Tuning a nanobody against ribosome-binding factor A

The target was ribosome-binding factor A from an Actinomycetota bacterium, a protein that helps the small ribosomal subunit mature.

Target sequence: MADVARARRLAERIKVLIAESLDRVIKNPDLGMVTITDVRVTPDLAHATVFYTVYGSTDEVNTTIEIMARNTGRIRGEVGRHLQIRVTPTLEFVIDEVPATAASLAALLAEAKARDAEVARLAAEAKYAGEENPYREPKTDDEE

The site lay across several beta strands and their adjoining loops. There, the target's hydrophobic Phe51 and Val94 were accompanied by a basic Arg40 and many acids, including Asp38, Glu92, Asp96 and Glu97.

Starting nanobody: EVQLVESGGGLVQAGGSLRLSCVASGITVRNRVLAWYRQPPGNERDWVATIGVTMTYYADSVKGRFTVSRDNAKNTLYLQMNSLEPEDTATYYCWDYRLEIWGQGTLVTVSS

This is the structural model for those sequences.
Amino acid sequence: MADVARARRLAERIKVLIAESLDRVIKNPDLGMVTITDVRVTPDLAHATVFYTVYGSTDEVNTTIEIMARNTGRIRGEVGRHLQIRVTPTLEFVIDEVPATAASLAALLAEAKARDAEVARLAAEAKYAGEENPYREPKTDDEE
Amino acid sequence: EVQLVESGGGLVQAGGSLRLSCVASGITVRNRVLAWYRQPPGNERDWVATIGVTMTYYADSVKGRFTVSRDNAKNTLYLQMNSLEPEDTATYYCWDYRLEIWGQGTLVTVSS
């Protein structure tokens, strides 16, 4: 059984490293305002999920999601340089859609109101068919 | 109100198969990072599998035998368990990584 405390310490290290390096590693002016909110590492220490938020319009958020996904390998390389461990965990960047605390409730309500206003505006303009659904099923784990 | 409800557990002989379900309400399973854990009798909860947005991850003890998947239309996470062994006997729990919420669990008993 992998050590839960070790996974938590590794997650905190990864969180700091990513937060400090994003702007340096990703040189794309279309990258939005990214905040790393949490990192979780699987108990076998092999895989990390990086939760983040993006401040901006729907288009800016979607562009940033694509940029983060395209640059995941580059960010993993930077993290690996600083961790001093034998195998760097794989990274997956995931939008953090729900704040974790009651202190974030005001932010969640503001986001919900902004989304409602955007939906209402789009509905008033014409027949809007809803959101696009481009993704496929997830892949199985890769060994590194 | 967010809830995760597991089902599909039961008694099965070694070598058999079961499929567990975790139905979500209050959230969509689409684009969420979800996991299966299990708690053997008298022991701590052990990680089994994680389904991310594009990737799935498995504990070494279940790799090759278990498969995690999701059905967005039914808002359900699945765990397909094949080649079951007595050591797989446990209460199986669904877990949301971000909200840190658990379901109530479903019991799987694998007899020799």

Numbering runs sequentially along each chain rather than by an antibody scheme, and CDR1 to CDR3 are the nanobody's binding loops. Every structure and outcome here was computed, and none was measured. At each step a script made swaps in the parent sequence, meaning the best binder so far.

Step 1. Thr56Tyr+Tyr58Arg changed two CDR2 residues: Thr56 had no steady contact, and Tyr58 only grazed target Asp44. With these swaps, the binder's predicted hold was about unchanged, and the parent sequence stayed. The pose shifted, with Tyr56 brushing target Tyr135 and Arg58 still only grazing Asp44, so both positions seemed peripheral.

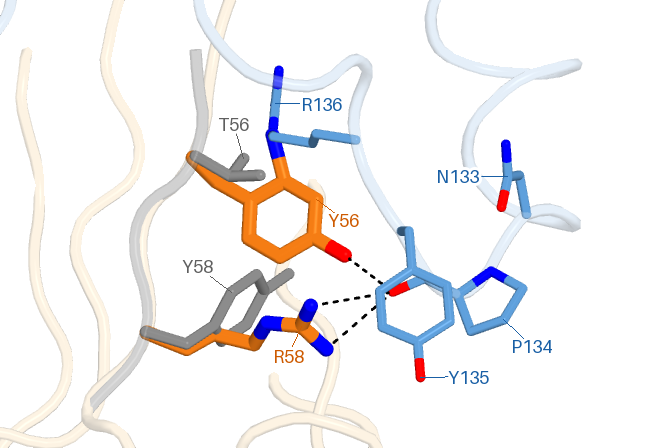
Thr56Tyr+Tyr58Arg near target Tyr135, with the old binder laid onto the new pose, old side chains gray, new ones orange and target residues blue. The close-ups each come from a single predicted structure, whose polar contacts are dashed; the text goes by what most predictions agree on, which may be fewer bonds.

Step 2. Ile51Phe+Gly52Pro also altered CDR2, where Ile51 made no lasting contact and Gly52 lightly touched target Glu92. Our model estimated that the pair greatly diminished binding, and it was dropped. No reliable pose emerged. Proline may have restricted the backbone, or phenylalanine may have crowded the loop's base.

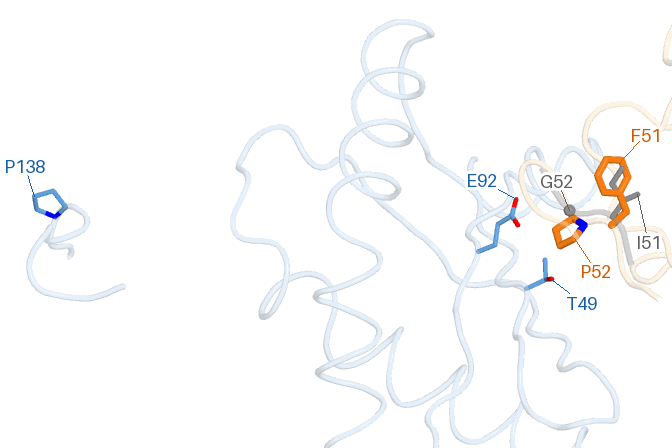
Gly52Pro+Ile51Phe with target Thr49, Glu92 and Pro138.

Step 3. Met55Glu+Tyr97Ile replaced a CDR2 methionine that skimmed target Glu92 and Pro138, and a CDR3 tyrosine that lay against target Arg40 and made a backbone hydrogen bond to it. The predicted result was a large gain in binding, and this variant became the parent sequence. In a shifted pose, Ile97 kept both Arg40 interactions and also reached target Phe51, while binder Arg98 settled against target Asp38. Glu55 only skimmed Glu92, so a better fit of the compact isoleucine was the likelier cause, though neither swap was tested alone.

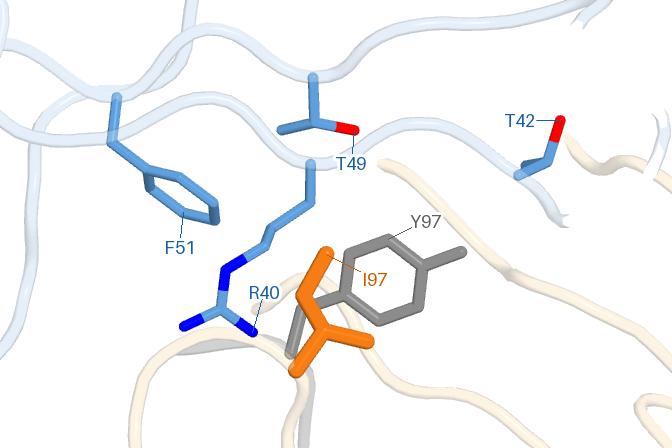
Tyr97Ile with target Arg40, Thr42, Thr49 and Phe51.

Step 4. Arg32Lys+Tyr57Ser+Arg98Met involved all three loops. Arg32 had formed a salt bridge with target Glu97, and Tyr57 had rested on target His47. Arg98 had paired with target Asp38 and Asp96 while lying against Phe51 and Val98. With these swaps, the complex was expected to form far less readily, and they were discarded. The binder could not be placed with confidence, plausibly because methionine lacks the charge for those acids and serine offers little packing surface.

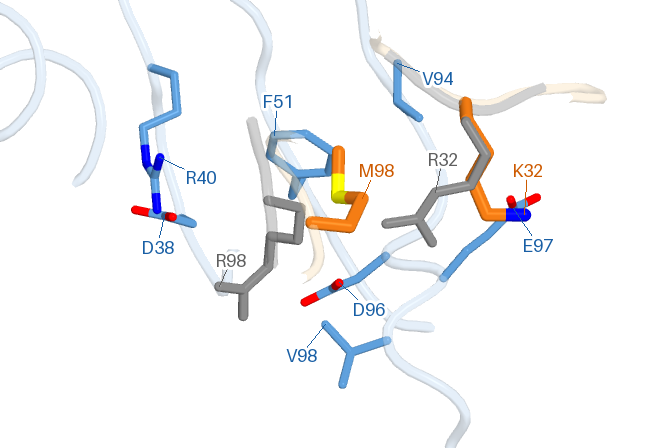
Arg98Met+Arg32Lys laid onto the earlier pose, with target Asp38, Phe51, Asp96 and Glu97.

Step 5. Arg30Asn+Arg98Leu replaced a CDR1 arginine that scarcely reached target Glu97 and, again, the arginine bridging target Asp38 and Asp96. The modelled hold loosened, so the parent sequence stood. Asn30 had no steady contact, and Leu98 still leaned on target Phe51 and Asp96 but formed no salt bridges. Hydrophobic packing apparently did only part of the arginine's job.

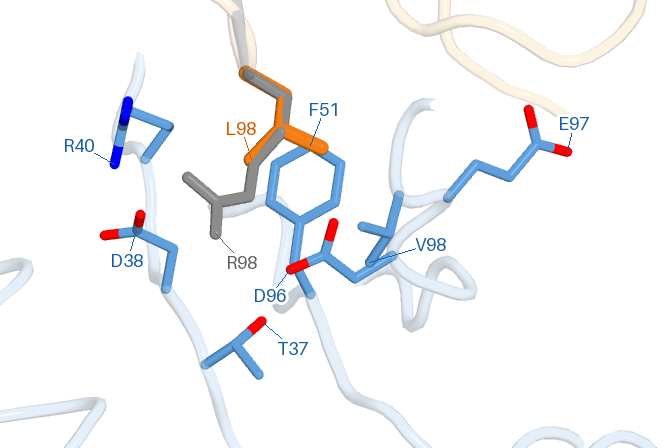
Arg98Leu with target Asp38, Arg40, Phe51 and Asp96.

Step 6. Thr54Arg+Ile97Tyr+Leu99Lys changed a CDR2 threonine hydrogen-bonded to target Glu92, the isoleucine on target Arg40 and Phe51, and a CDR3 leucine on target Val98. Our model estimated sharply diminished binding, and the set was rejected. With no dependable pose, the cause was uncertain. Losing the threonine hydroxyl, restoring the bulky tyrosine and putting a charge into a hydrophobic contact could each have contributed.

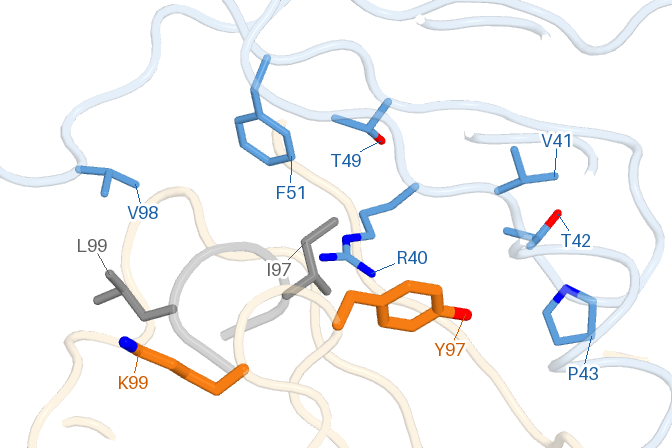
Ile97Tyr+Leu99Lys with target Arg40, Phe51 and Val98.

Step 7. In Glu55Gln+Trp95Glu+Glu100Asp, Glu55 had grazed target Glu92, while in CDR3 Trp95 had no steady contact and Glu100 lay against target Arg40 in a salt bridge. Computed binding showed a gain, and this variant became the parent sequence. Asp100 kept the salt bridge without the packing, Gln55 still grazed Glu92, Glu95 had no steady partner, and binder Leu99 now rested on target Pro99. These contacts did not clearly explain the gain, although extra negative charge in CDR3 may have suited Arg40.

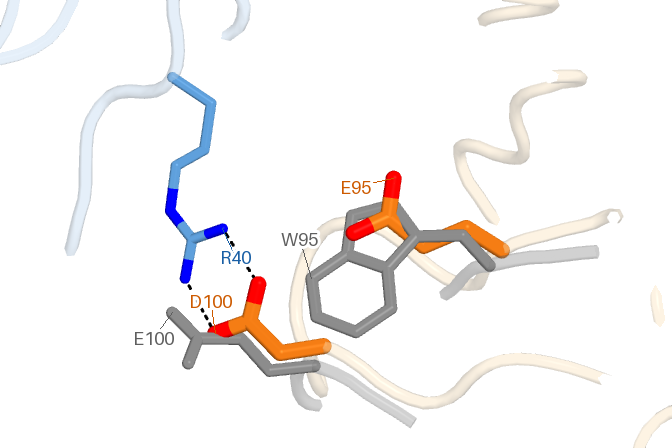
Glu100Asp+Trp95Glu with target Arg40.

Step 8. Thr50Lys+Gly52Phe changed CDR2 residues that had lightly touched target Thr42 and Glu92, respectively. The complex was predicted to form much less readily, and the pair was not kept. No trustworthy pose was found. Both new side chains were much larger, which suggested that a light contact need not mean there is room to grow.

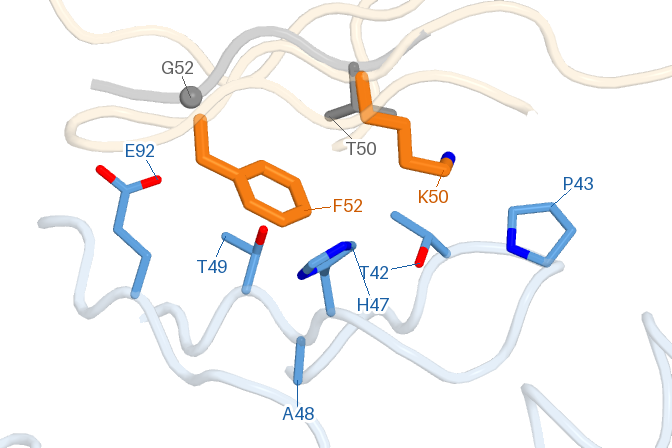
Gly52Phe+Thr50Lys laid onto the earlier pose, with target Thr42, His47, Thr49 and Glu92.

Step 9. Gly52Pro+Tyr57Asp+Leu99Ile replaced the glycine beside target Glu92, the tyrosine on target His47 and the leucine on target Pro99. The predicted hold loosened greatly, leaving the parent sequence in place. As with the earlier proline variant, the pose was unresolved. Backbone strain was a possible cause, as was trading an aromatic contact for an acid at an already acidic site.

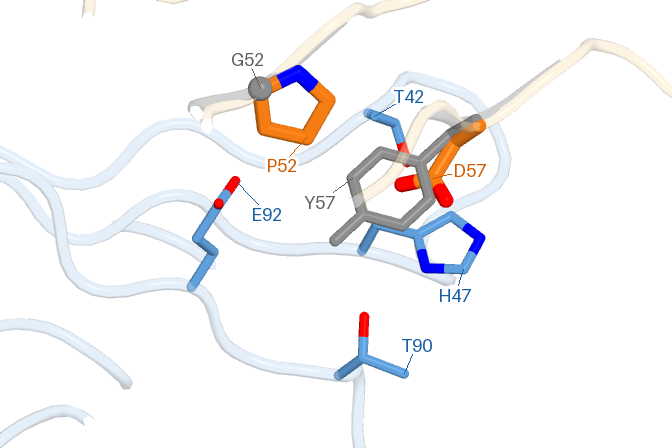
Tyr57Asp+Gly52Pro laid onto the earlier pose, with target His47, Thr90 and Glu92.

Step 10. Before Arg32Lys+Val33Gln+Gly52Ala, Arg32 hydrogen-bonded to the backbone of target Glu97, its CDR1 neighbour Val33 sat on target Phe51 and Val94, and Gly52 brushed target Glu92. Our model estimated diminished binding, and the swaps were dropped. Lys32 only grazed Glu97, Gln33 kept valine's partners and added target Thr49, and Ala52 skimmed Thr49 and Glu92. Meanwhile, binder Ile97 and Leu99 lost their packing against target Phe51 and Pro99. The added bulk may have eased CDR3 off its hydrophobic contacts.

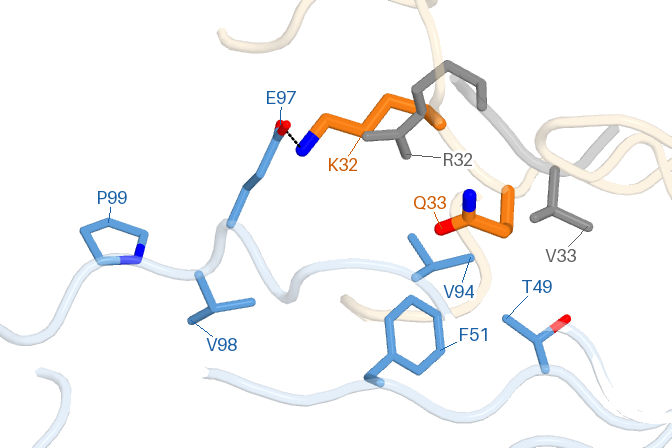
Val33Gln+Arg32Lys with target Thr49, Phe51, Val94 and Glu97.

Step 11. Arg32Trp+Thr54Tyr+Ile97Trp put aromatics in place of residues hydrogen-bonded to target Glu97, Glu92 and Arg40, respectively. Predicted binding showed a large loss relative to the parent sequence, which was retained. Trp32 had no steady contact, Tyr54 lay against Glu92 but kept only the backbone bond, and Trp97 spread over target Arg40, Thr42, Thr49 and Phe51. In the shifted pose, binder Glu95 paired with Arg40, but binder Arg98 lost its salt bridge to target Asp38 and its backbone bond to Arg40. Broader packing apparently could not repay the lost polar interactions.

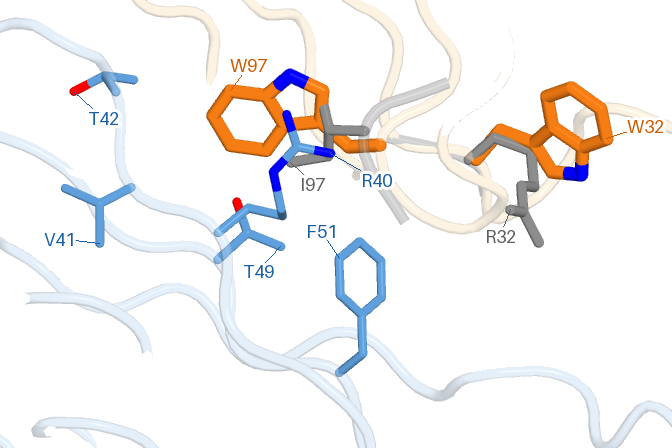
Ile97Trp+Arg32Trp with target Arg40, Thr42, Thr49 and Phe51, the old binder laid onto the new pose.

Step 12. Asn31Val+Ile97Gln+Asp100Tyr changed a CDR1 asparagine that grazed target Val94, the isoleucine on target Arg40 and Phe51, and the aspartate paired with Arg40. The complex was expected to form about as readily, so the parent sequence stayed. Val31 brushed target Glu97, Gln97 kept only the backbone bond, and Tyr100 lay on Arg40 and hydrogen-bonded to target Asp38. Binder Glu95 took over the Arg40 salt bridge, while binder Arg98 lost both its backbone bond to Arg40 and its closeness to that like charge. Gains and losses seemed to cancel.

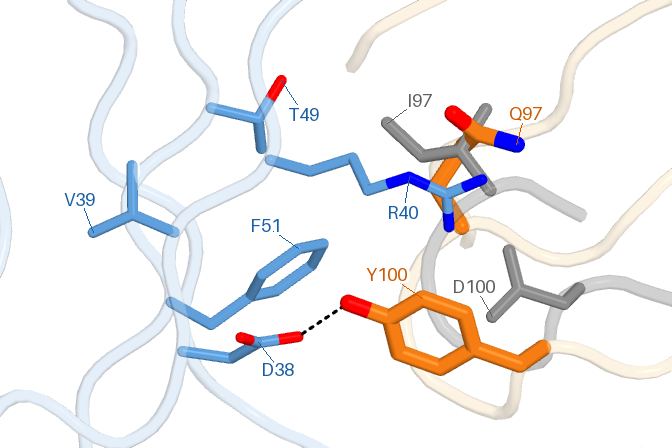
Ile97Gln+Asp100Tyr with target Asp38, Arg40 and Phe51.

Step 13. Arg32His+Arg98Asn replaced the arginine bonded to target Glu97's backbone and the one bridging target Asp38 and Asp96. The computed hold became far looser, and the pair was discarded. There was no reliable pose to inspect, but a short, neutral asparagine was unlikely to span both acids.

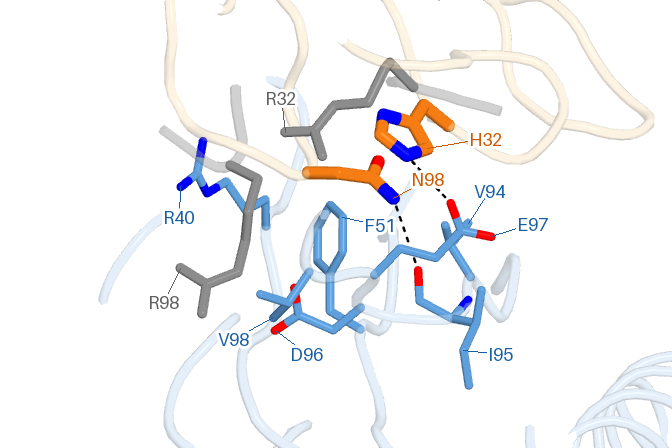
Arg98Asn+Arg32His with target Arg40, Phe51, Asp96 and Glu97.

Step 14. Glu95Trp+Ile97Tyr+Asp100Glu restored the starting CDR3. Glu95 had no steady partner, Ile97 lay on target Arg40 and Phe51, and Asp100 paired with Arg40. Our model estimated greatly diminished binding, and the reversal was rejected. Trp95 grazed Arg40, and Tyr97 and Glu100 still engaged it, but position 97 no longer packed against Phe51. This mirrored step 3 and again suggested that tyrosine fitted poorly there, without isolating it.

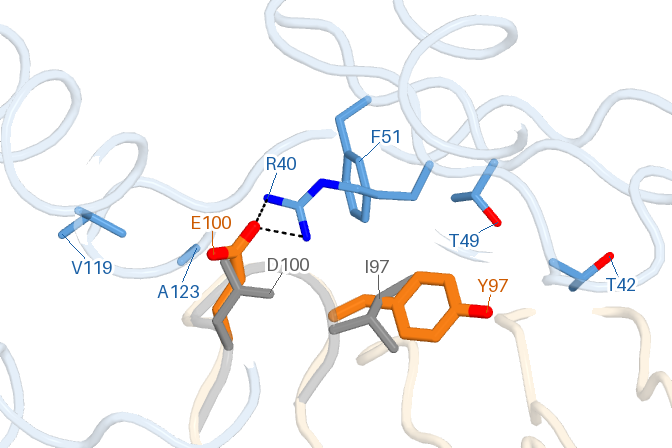
Ile97Tyr+Asp100Glu with target Arg40, Thr49 and Phe51, the old binder laid onto the new pose.

Step 15. Arg32Tyr+Gly52Ser+Tyr57His changed the residues that met target Glu97, Glu92 and His47, respectively. Modelled binding showed a loss relative to the parent sequence, which stood. All three new residues made hydrogen bonds to the target: Tyr32 to the backbone of Glu97 and Val98, Ser52 to Glu92, and His57 to His47. However, binder Val53 lost its backbone bond to Glu92, and binder Ile97 and Leu99 came off target Phe51 and Pro99. As in step 10, even a small side chain at position 52 may have disturbed the binder's seating.

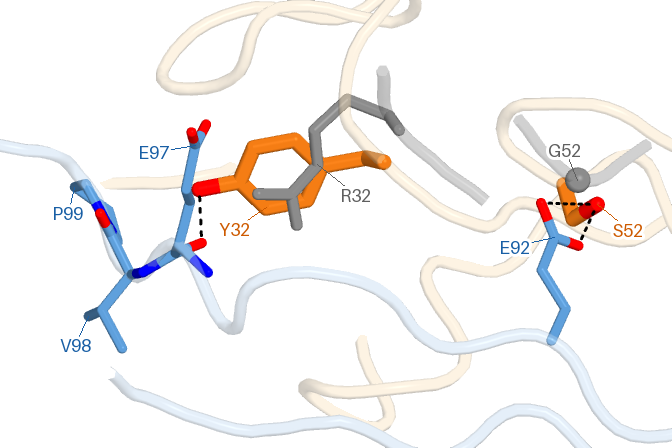
Arg32Tyr+Gly52Ser with target Glu92, Glu97, Val98 and Pro99.

Step 16. Ile27Trp+Tyr58Phe+Arg98Ser replaced a CDR1 isoleucine without steady contact, the tyrosine grazing target Asp44, and the arginine between target Asp38 and Asp96. The complex was predicted to form far less readily, and the swaps were dropped. In a shifted pose, Trp27 reached target Pro99 and Phe58 still grazed Asp44, but Ser98 retained only target Phe51. The missing salt bridges were the likeliest cause.

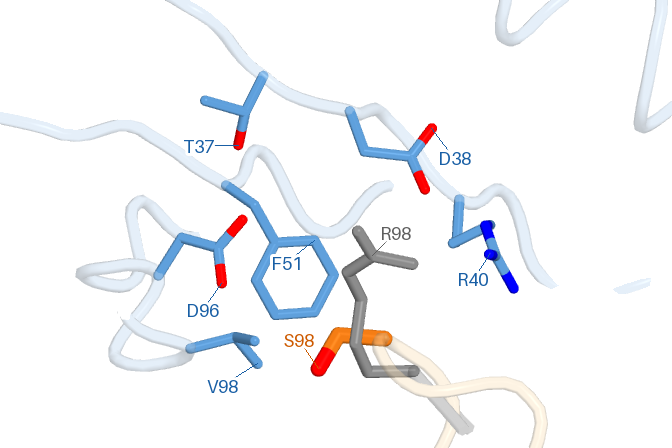
Arg98Ser with target Asp38, Phe51, Asp96 and Val98.

The best design overall came from step 7. It differed from the start by Met55Gln+Trp95Glu+Tyr97Ile+Glu100Asp and was predicted to bind far better, with a confidently modelled interface.

Final nanobody: EVQLVESGGGLVQAGGSLRLSCVASGITVRNRVLAWYRQPPGNERDWVATIGVTQTYYADSVKGRFTVSRDNAKNTLYLQMNSLEPEDTATYYCEDIRLDIWGQGTLVTVSS

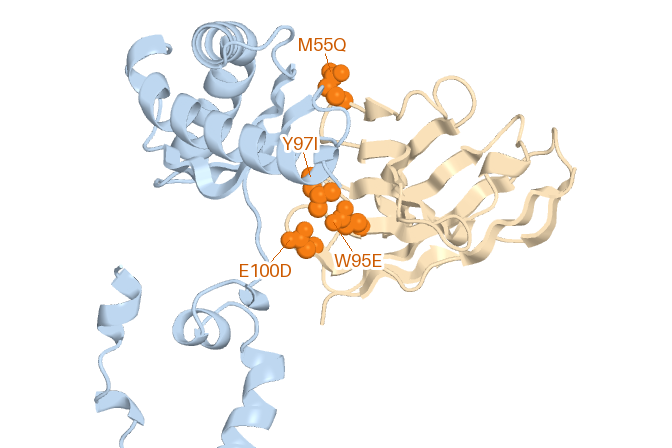
The whole final complex, with the target pale blue, the binder pale orange and side chains that differ from the start as orange spheres.

The predictions favored a binder anchored through CDR3. Arginine at position 98 paired with target Asp38 and Asp96 while covering Phe51, and every variant without it fared worse. Position 97 suited a compact side chain, with isoleucine reaching target Arg40 and Phe51 and glutamine tolerated in one combination. An acid at position 100, or alternatively 95, supplied a partner for Arg40.

Around that anchor, the favored binder kept hydrophobic Val33 on target Phe51 and Val94, Leu99 on target Pro99, aromatic Tyr57 on target His47, and framework Trp47 on the target's Thr42 to Asp44 loop. Its Val53 and Thr54 hydrogen-bonded to target Glu92, and its Arg32 to the backbone of target Glu97. The predictions disfavored neutral residues at 98, large aromatics at 97, every tested replacement of Gly52, and new contacts that displaced this arrangement. Because swaps always came in groups, each of these preferences remained an inference.